Substitutions in a helical minibinder against the Stage 0 sporulation protein A homolog

The surface this binder covered was built mainly from one helix of the target, the loop after it and the adjoining strand: a patch of hydrophobic side chains with charged residues around its edge. The target was the Stage 0 sporulation protein A homolog from Bacillota, possibly just one domain of it, and the binder was an 87-residue minibinder. All structures and outcomes here were computed by a structure prediction model, not measured, so real binding may differ.

Target sequence: MAIRVLVVDDAVFMRTVLKKMLVEDGYEVCGEAGNGLEAIKLAKELTPDVVTLDITMPEMDGVTALPKIMEVSPNSKVIMCSAMGQQPMVVEAIKNGAKDFIVKPFQKARVVQAIENVMSK

Starting binder: SMEAIMQSVFYNLVELVNIIRKDPELSNTLLYLTRKLRAAETPKQKRKVIREIIALIDKAYKKAKEEHKPRLKQIRKEVKELLEMVN

Backbone model:
Amino acid sequence: MAIRVLVVDDAVFMRTVLKKMLVEDGYEVCGEAGNGLEAIKLAKELTPDVVTLDITMPEMDGVTALPKIMEVSPNSKVIMCSAMGQQPMVVEAIKNGAKDFIVKPFQKARVVQAIENVMSK
Amino acid sequence: SMEAIMQSVFYNLVELVNIIRKDPELSNTLLYLTRKLRAAETPKQKRKVIREIIALIDKAYKKAKEEHKPRLKQIRKEVKELLEMVN
């Protein structure tokens, strides 16, 4: 069974890049969200194995969405996606239960490593 | 560059929070110091905060399970080396 990933980022281009990397490596992209509110809804509906969760988004940011996603889908492993300069928010997210992080621009090797790390925990 | 040095310090702080996140005293202090370091504008201010971070790592080392001590020691070494580069 393929690992099922919910991809959350407000930028369509970023979601497209990440989805391509994931599919190429045998992961299933079971859903996409453009903000934290959609992410919570889809996490509940889809119960993904992994959520890739961008930090800066309109409506609800990733740090705020994180605990709500874990509440509605407690078996999901959350990987934060950060831009350069967002490391303090990554520290906060890890403290609050995120399992790993990846940095934009995405590198396939690091994305795959992050998923493998969180699934083995 | 100063930007590169700070980025390296912050990556070490992400590694550190993974070790101490279940200890509220240590993890809350780390979050505060992370924010303080982000806000620091001068090399002198940055060095002061990084020294406080090293003190926090030492406190974490004393409380840590044996399995975490080698990684904490490595984090401390890397942060100390980065501190010496802040001018």
């Amino acid at each position: 069974m393929a690992i099922r990933v919910l991809v959350v980022d407000d930028a369509v281009f970023m979601r497209t890049v990440l989805k391509k990397m994931l599919v190429e490596d045998g992961y299933e992209v079971c859903g996409e969200a453009g903000n934290g509110l959609e992410a919570i809804k889809l996490a509940k509906e889809l119960t993904p194995d992994v959520v890739t969760l961008d930090i800066t988004m309109p409506e609800m940011d990733g740090v705020t969405a994180l605990p709500k996603i874990m509440e509605v889908s407690p078996n999901s492993k959350v990987i934060m996606c950060s831009a350069m300069g967002q490391q303090p928010m990554v520290v906060e997210a890890i403290k609050n239960g995120a399992k790993d992080f990846i940095v934009k621009p995405f590198q396939k090797a690091r994305v795959v490593q992050a998923i493998e790390n969180v699934m083995s925990k | 560059s100063m930007e590169a040095i700070m980025q390296s310090v912050f990556y070490n702080l992400v590694e550190l929070v993974n070790i101490i996140r279940k200890d509220p005293e240590l993890s809350n202090t780390l979050l505060y110091l992370t924010r303080k370091l982000r806000a620091a504008e001068t090399p002198k201010q940055k060095r002061k905060v990084i020294r406080e971070i090293i003190a926090l790592i030492d406190k974490a080392y004393k409380k840590a399970k044996e399995e975490h001590k080698p990684r904490l020691k490595q984090i401390r070494k890397e942060v100390k080396e980065l501190l010496e580069m802040v001018n």

Two binder helices formed the starting interface. On helix 1, F10, Y11, V14 and V17 lay along the target's Q87, V90, V91, I94 and F101, while N18 and R21 sat toward the loop. On helix 2, S27 and N28 met the target's K95, L31 and R35 met its E92, and T34 and R38 rested on its P88. Each mutant below was made from the best design at that point, called the parent, and compared with it. All substitutions were in the binder.

1. What S27→E did, basically, was reduce predicted binding. In the parent, this small helix 2 serine rested against the target's K95. A glutamate beside a lysine might look like a natural charge pair, but the mutant could not be placed on the target with confidence, so there were no reliable new contacts to explain the drop. The starting design remained the parent.

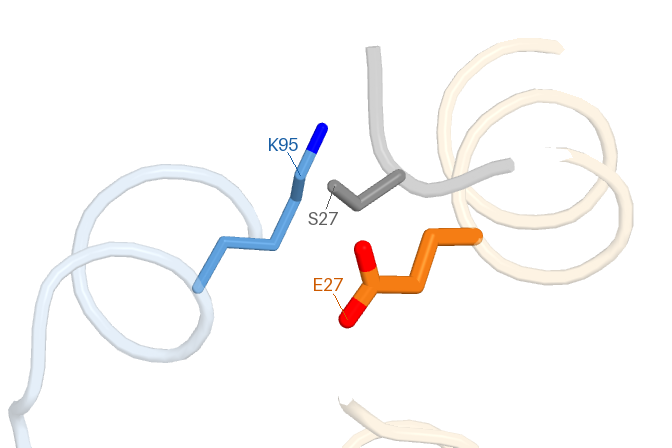
S27→E beside the target's K95, with the old side chain in gray, the new one in orange and the target residue in blue. Each close-up shows one of several predicted models, with close polar atoms joined by dashes; the description keeps to bonds found in a majority of the models.

2. In silico, V17→M raised affinity for the target by a large margin. The valine on helix 1 had lain against the target's V91, I94 and K95, and methionine met the same residues. The likely difference was fit: a longer, flexible, unbranched side chain can settle more fully between hydrophobic neighbors and the carbon stem of a lysine. The binder's N28 lost its hydrogen bond to K95, but any cost was easily outweighed. M17 was carried forward.

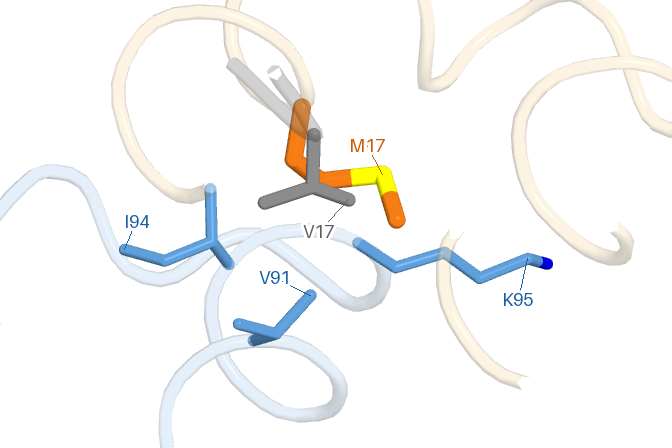
V17→M with the target's V91, I94 and K95.

3. With N18→K included, the binder was predicted to outbind the parent. The asparagine on helix 1 had only grazed the target's I94, A98 and K99. Lysine reached the strand and formed a salt bridge with the target's D100, and the hydrogen bond from binder N28 to target K95 returned. Extra reach and a complementary charge plausibly made better use of a loosely engaged position. K18 joined M17 in the parent.

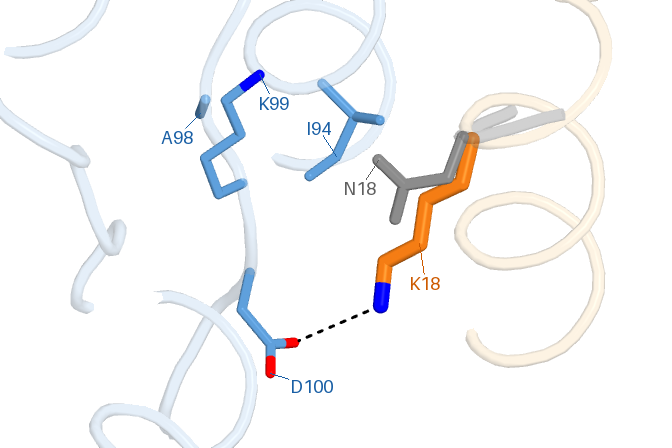
N18→K with the target's I94, A98, K99 and D100.

4. The modeled complex suggested that F10→Y, versus the parent, did not appreciably change binding. Both rings lay against Q87 and P88, near the beginning of the target helix. Tyrosine kept the aromatic surface on binder helix 1, and its hydroxyl found no evident partner, which would account for the even result. The parent kept F10.

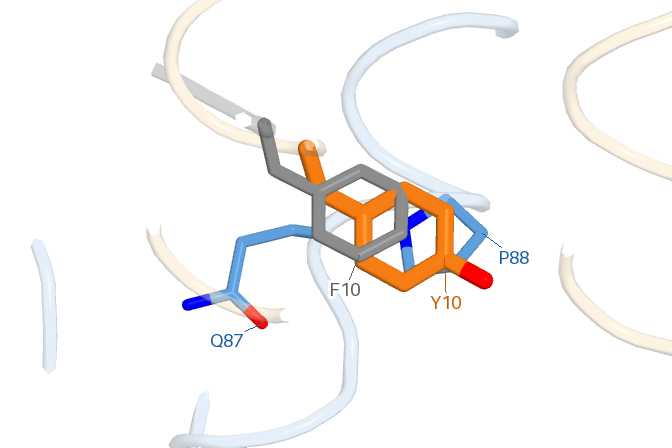
F10→Y with the target's Q87 and P88.

5. What N28→D + R35→A did, basically, was leave predicted binding as it was. On helix 2, position 28 exchanged a hydrogen bond to the target's K95 for a salt bridge. Position 35 gave up its salt bridge with the target's E92, and the alanine only brushed P88. The binder's F10 also picked up contacts with the target's V90, V91 and F101. A gain may have canceled a loss, or neither substitution may have mattered much. Neither was kept.

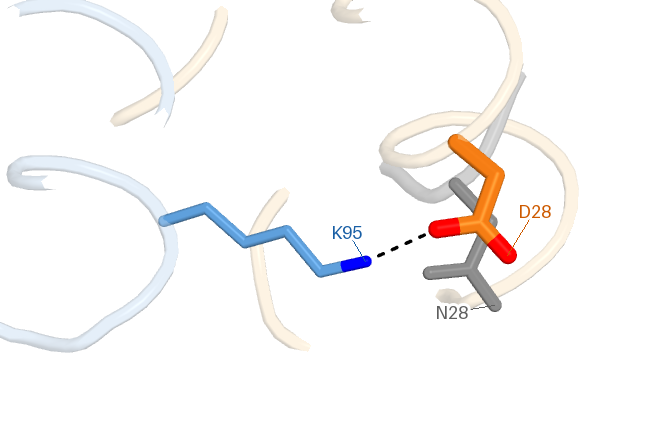
N28→D with the target's K95.

6. In silico, F10→K + K18→T lowered affinity sharply. Lysine at position 10 still touched the target's Q87 but lost P88, and it brought a charge close to hydrophobic surface. Threonine at position 18 lost the salt bridge to the target's D100 and made only marginal contact with I94. Both helix 1 substitutions plausibly hurt, but their shares could not be separated. The parent was unchanged.

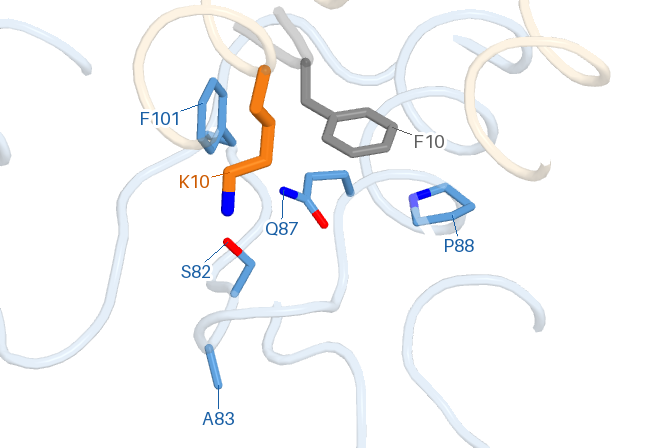
F10→K with the target's S82, A83, Q87, P88 and F101.

7. With Y11→F in place, the binder was expected to track the parent closely. This helix 1 residue leaned on the target's F101 with or without its hydroxyl. That suggested the contact depended on the nonpolar part of the side chain, with the hydroxyl contributing little. The substitution was not taken up.

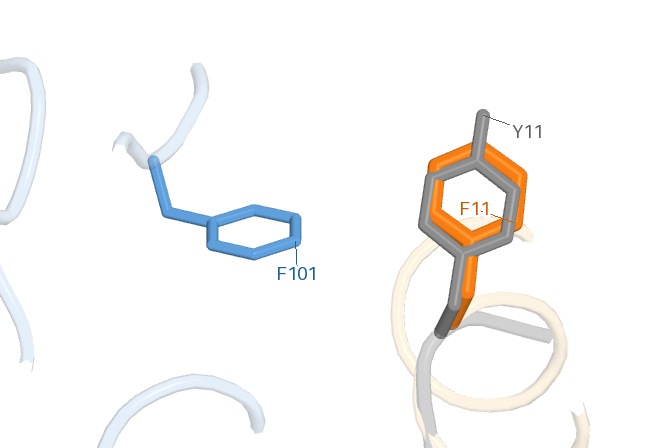
Y11→F with the target's F101.

8. The modeled complex suggested that S27→E, now on the parent carrying M17 and K18, loosened binding. Glutamate lay against the target's K95, as serine had, but formed no salt bridge. The binder's N28 lost its hydrogen bond to that lysine, and new contacts from binder L30 to target V91 and binder R35 to target P88 did not rescue the mutant. Perhaps the larger, charged side chain sat awkwardly here, giving up some hydration without earning an ion pair. S27 stayed.

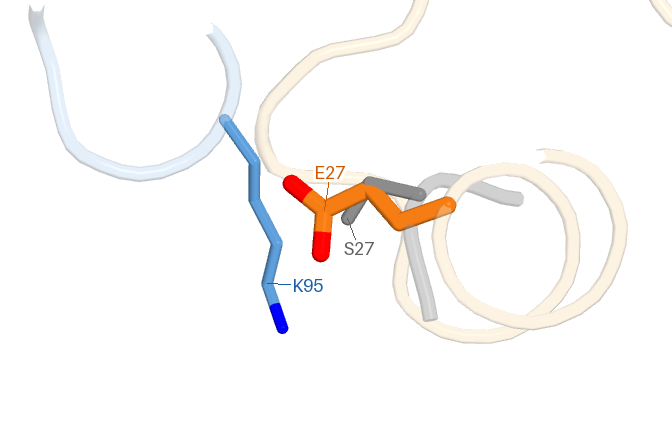
S27→E with the target's K95.

9. What L31→H did, basically, was weaken predicted binding. Leucine on helix 2 had nestled against the target's E92 and K95, and histidine kept both neighbors, so the contacts alone did not explain the loss. Glutamate and lysine have nonpolar stems beneath their charged tips, and leucine probably suited those stems better than a polar ring did. L31 was retained.

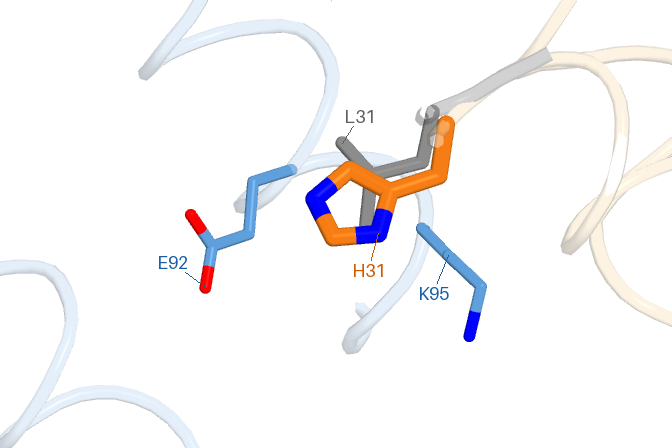
L31→H with the target's E92 and K95.

10. In silico, K18→A + T34→W cut affinity severely, and the mutant had no trustworthy bound arrangement. Alanine could not have maintained the parent's salt bridge to the target's D100. On helix 2, the compact T34 had fitted against the target's P88 and V91, where tryptophan may simply have been too bulky. That remained an inference, since neither substitution was tested alone. Both were dropped.

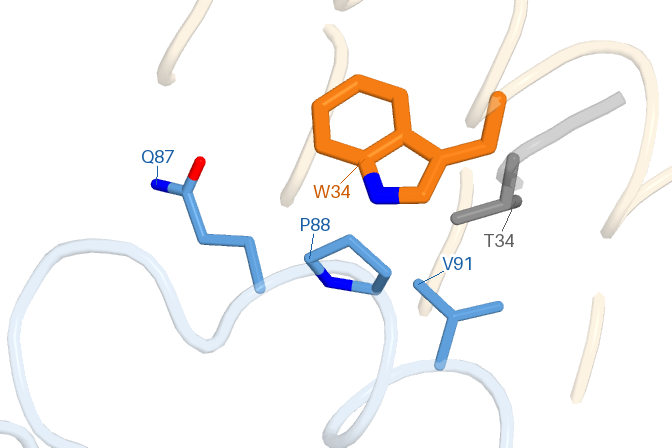
T34→W with the target's Q87, P88 and V91.

11. As long as R21→I was included, the binder was predicted to underperform the parent. Arginine had reached from helix 1 to hydrogen bond with the backbone of the target's I94 and K95. Carbonyls at the end of a helix are often free to accept such bonds, and an isoleucine side chain has no donor to offer. It merely rested on K95, and a new hydrogen bond from binder S27 to that lysine apparently did not make up the difference. R21 stayed.

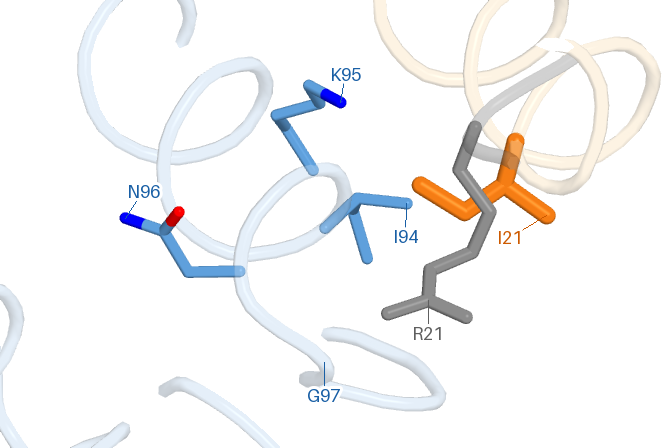
R21→I with the target's I94, K95, N96 and G97.

12. The modeled complex suggested that S27→E + N28→D loosened binding relative to the parent. Despite the added negative charge on helix 2, neither residue formed a salt bridge with the target's K95: E27 lay against it, and D28 scarcely reached it, losing the asparagine's hydrogen bond. Binder L30 and R35 again gained contacts with target V91 and P88, respectively. Because S27→E alone had also been unfavorable on this parent, it was the likelier cause. Neither substitution went forward.

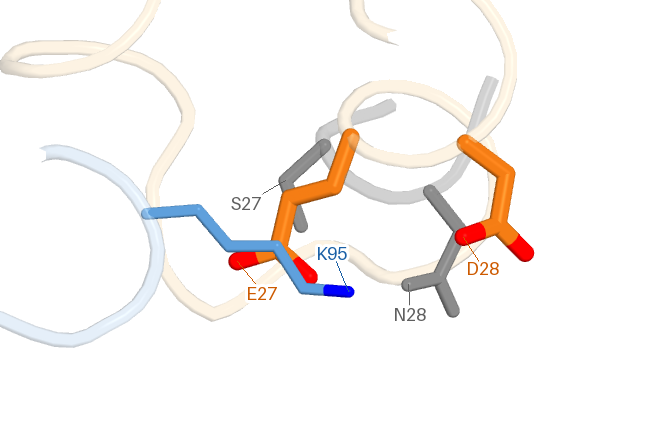
S27→E + N28→D with the target's K95.

13. What F10→W did, basically, was leave modeled binding about where it had been. The larger ring kept the contacts with the target's Q87 and P88 and extended to V91. The binder's L30 also met V91, while its N28 lost the hydrogen bond to target K95. Together with the tyrosine mutant, this suggested that position 10 accepted different aromatic rings without rewarding extra size. F10 remained.

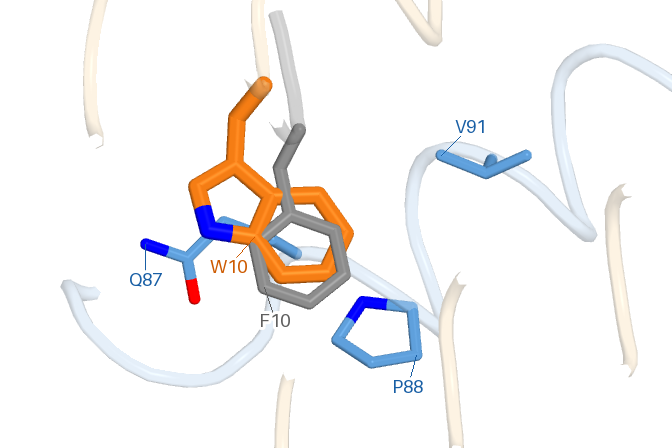
F10→W with the target's Q87, P88 and V91.

14. In silico, Y11→W + L31→D lowered affinity for the target. Tryptophan spread beyond the target's F101 to Q87, V90 and V103, and binder Q7 gained a contact with Q87. Aspartate at position 31 formed a salt bridge with the target's K95 but lost the leucine's contact with E92. Given the histidine result, removing a hydrophobic side chain at 31 was a reasonable suspect, although the tryptophan could not be cleared. The pair was discarded despite its added contacts.

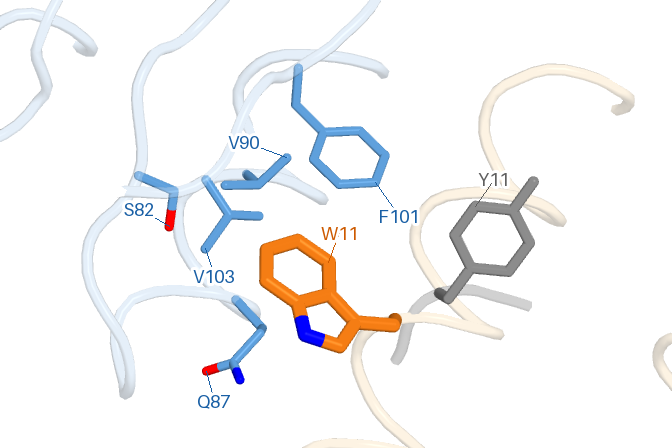
Y11→W with the target's S82, Q87, V90, F101 and V103.

15. With K18→R + N28→K included, the binder was expected to stay level with the parent. Arginine preserved the salt bridge to the target's D100 and added a hydrogen bond to the backbone of K99. Lysine at position 28 lost the hydrogen bond to the target's K95 and hardly touched that like-charged residue. These could have been offsetting effects or two nearly neutral swaps. The parent kept K18 and N28.

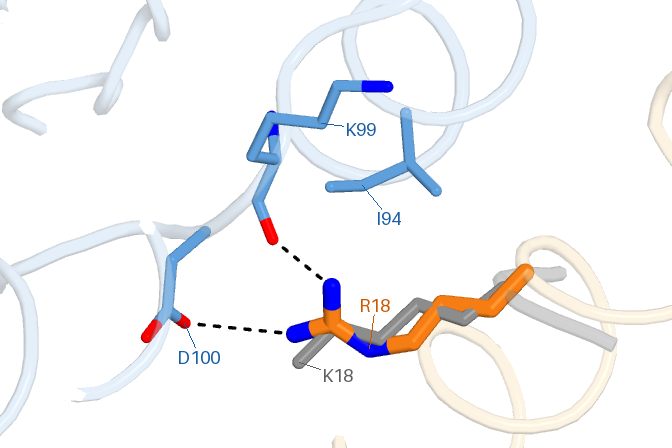
K18→R with the target's I94, K99 and D100.

16. The modeled complex suggested that Y11→L + R38→F, versus the parent, tightened binding. Leucine maintained the contact with the target's F101. On helix 2, phenylalanine gave up the arginine's hydrogen bond to the backbone of target G85 and lay against Q87 as well as P88. The binder's F10 gained contacts with the target's V90, V91 and F101, while its K18 lost the salt bridge to D100. Better nonpolar packing may have outweighed the lost polar bonds, though the same F10 contacts had appeared in mutant 5 without a net gain. Neither substitution could be credited alone, and both were carried forward.

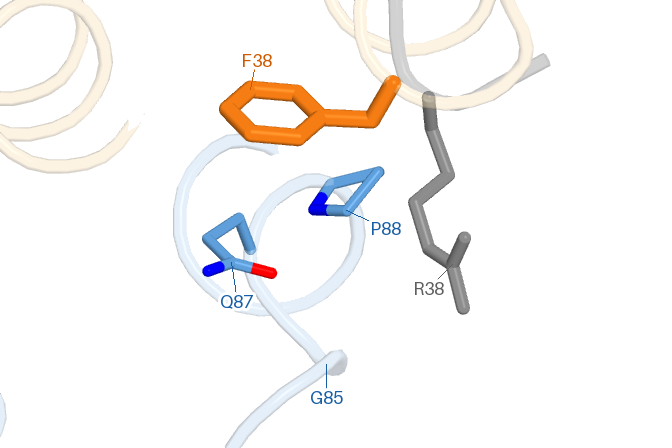
R38→F with the target's G85, Q87 and P88.

17. What N28→T did, basically, was leave the new parent's predicted binding unchanged. Threonine lost the hydrogen bond to the target's K95 and only skimmed that residue, while binder L31 gained a contact with target V91. This fitted earlier signs that the hydrogen bond was dispensable, perhaps because water can readily replace a partner at the rim of an interface. N28 was kept.

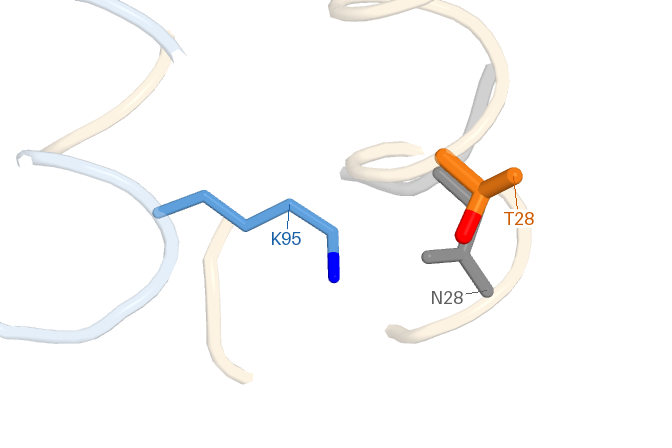
N28→T with the target's K95.

18. In silico, M17→Q + S27→Q lowered affinity drastically, and no bound position could be assigned with confidence. In the parent, M17 had sat against the target's V91, I94 and K95, with S27 also touching K95. Glutamine is close to methionine in length, but its polar amide was probably a poor match for that hydrophobic patch. Glutamine at 27 may also have shared glutamate's difficulty in replacing a small serine, so the blame could not be pinned on either. Both were rejected.

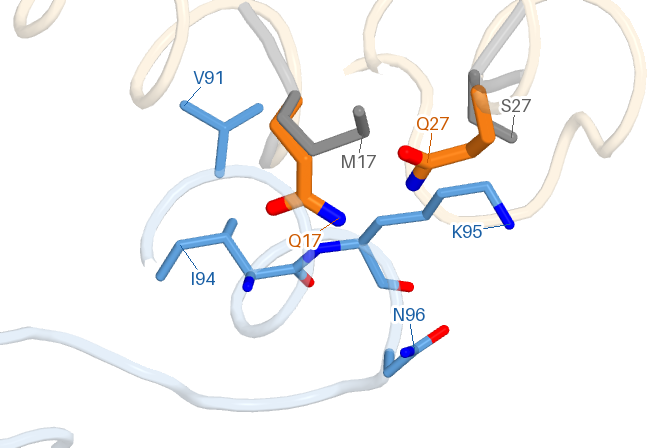
M17→Q + S27→Q laid onto the parent's pose, with the target's V91, I94, K95 and N96.

The best design overall was mutant 16, which carried Y11→L + V17→M + N18→K + R38→F and was predicted to bind far better than the starting binder.

Final binder: SMEAIMQSVFLNLVELMKIIRKDPELSNTLLYLTRKLFAAETPKQKRKVIREIIALIDKAYKKAKEEHKPRLKQIRKEVKELLEMVN

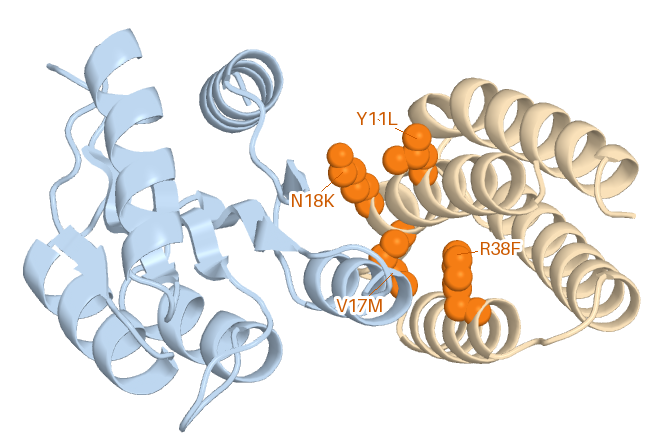
The whole final complex, with the target in pale blue, the binder in pale orange and the side chains that differ from the start as orange spheres.

For this target, the predictions favored a hydrophobic face on helix 1, with binder positions 10, 11, 14 and 17 covering the target's V90, V91, I94 and F101. Methionine at 17 gave the clearest single gain. Position 10 did about equally well with F, Y or W, and position 11 accepted Y or F, or L in the company of F38. On helix 2, the favored arrangement had leucine at 31 against the target's E92 and K95, a compact threonine at 34 against P88 and V91, and phenylalanine at 38, tested only alongside L11, over Q87 and P88.

Around that core, the predictions favored arginine at 21 to hydrogen bond with the target backbone, a small serine at 27, and a long, positive side chain at 18, although its salt bridge to target D100 was absent from the final model. Position 28 appeared permissive. They argued against glutamate at 27 despite the nearby lysine, polar replacements at 31, and removing the hydrogen bond donors at 21. Lysine at 10, glutamine at 17 or 27, short side chains at 18 and tryptophan at 34 also looked best avoided, with the caution that each was seen only in a double mutant.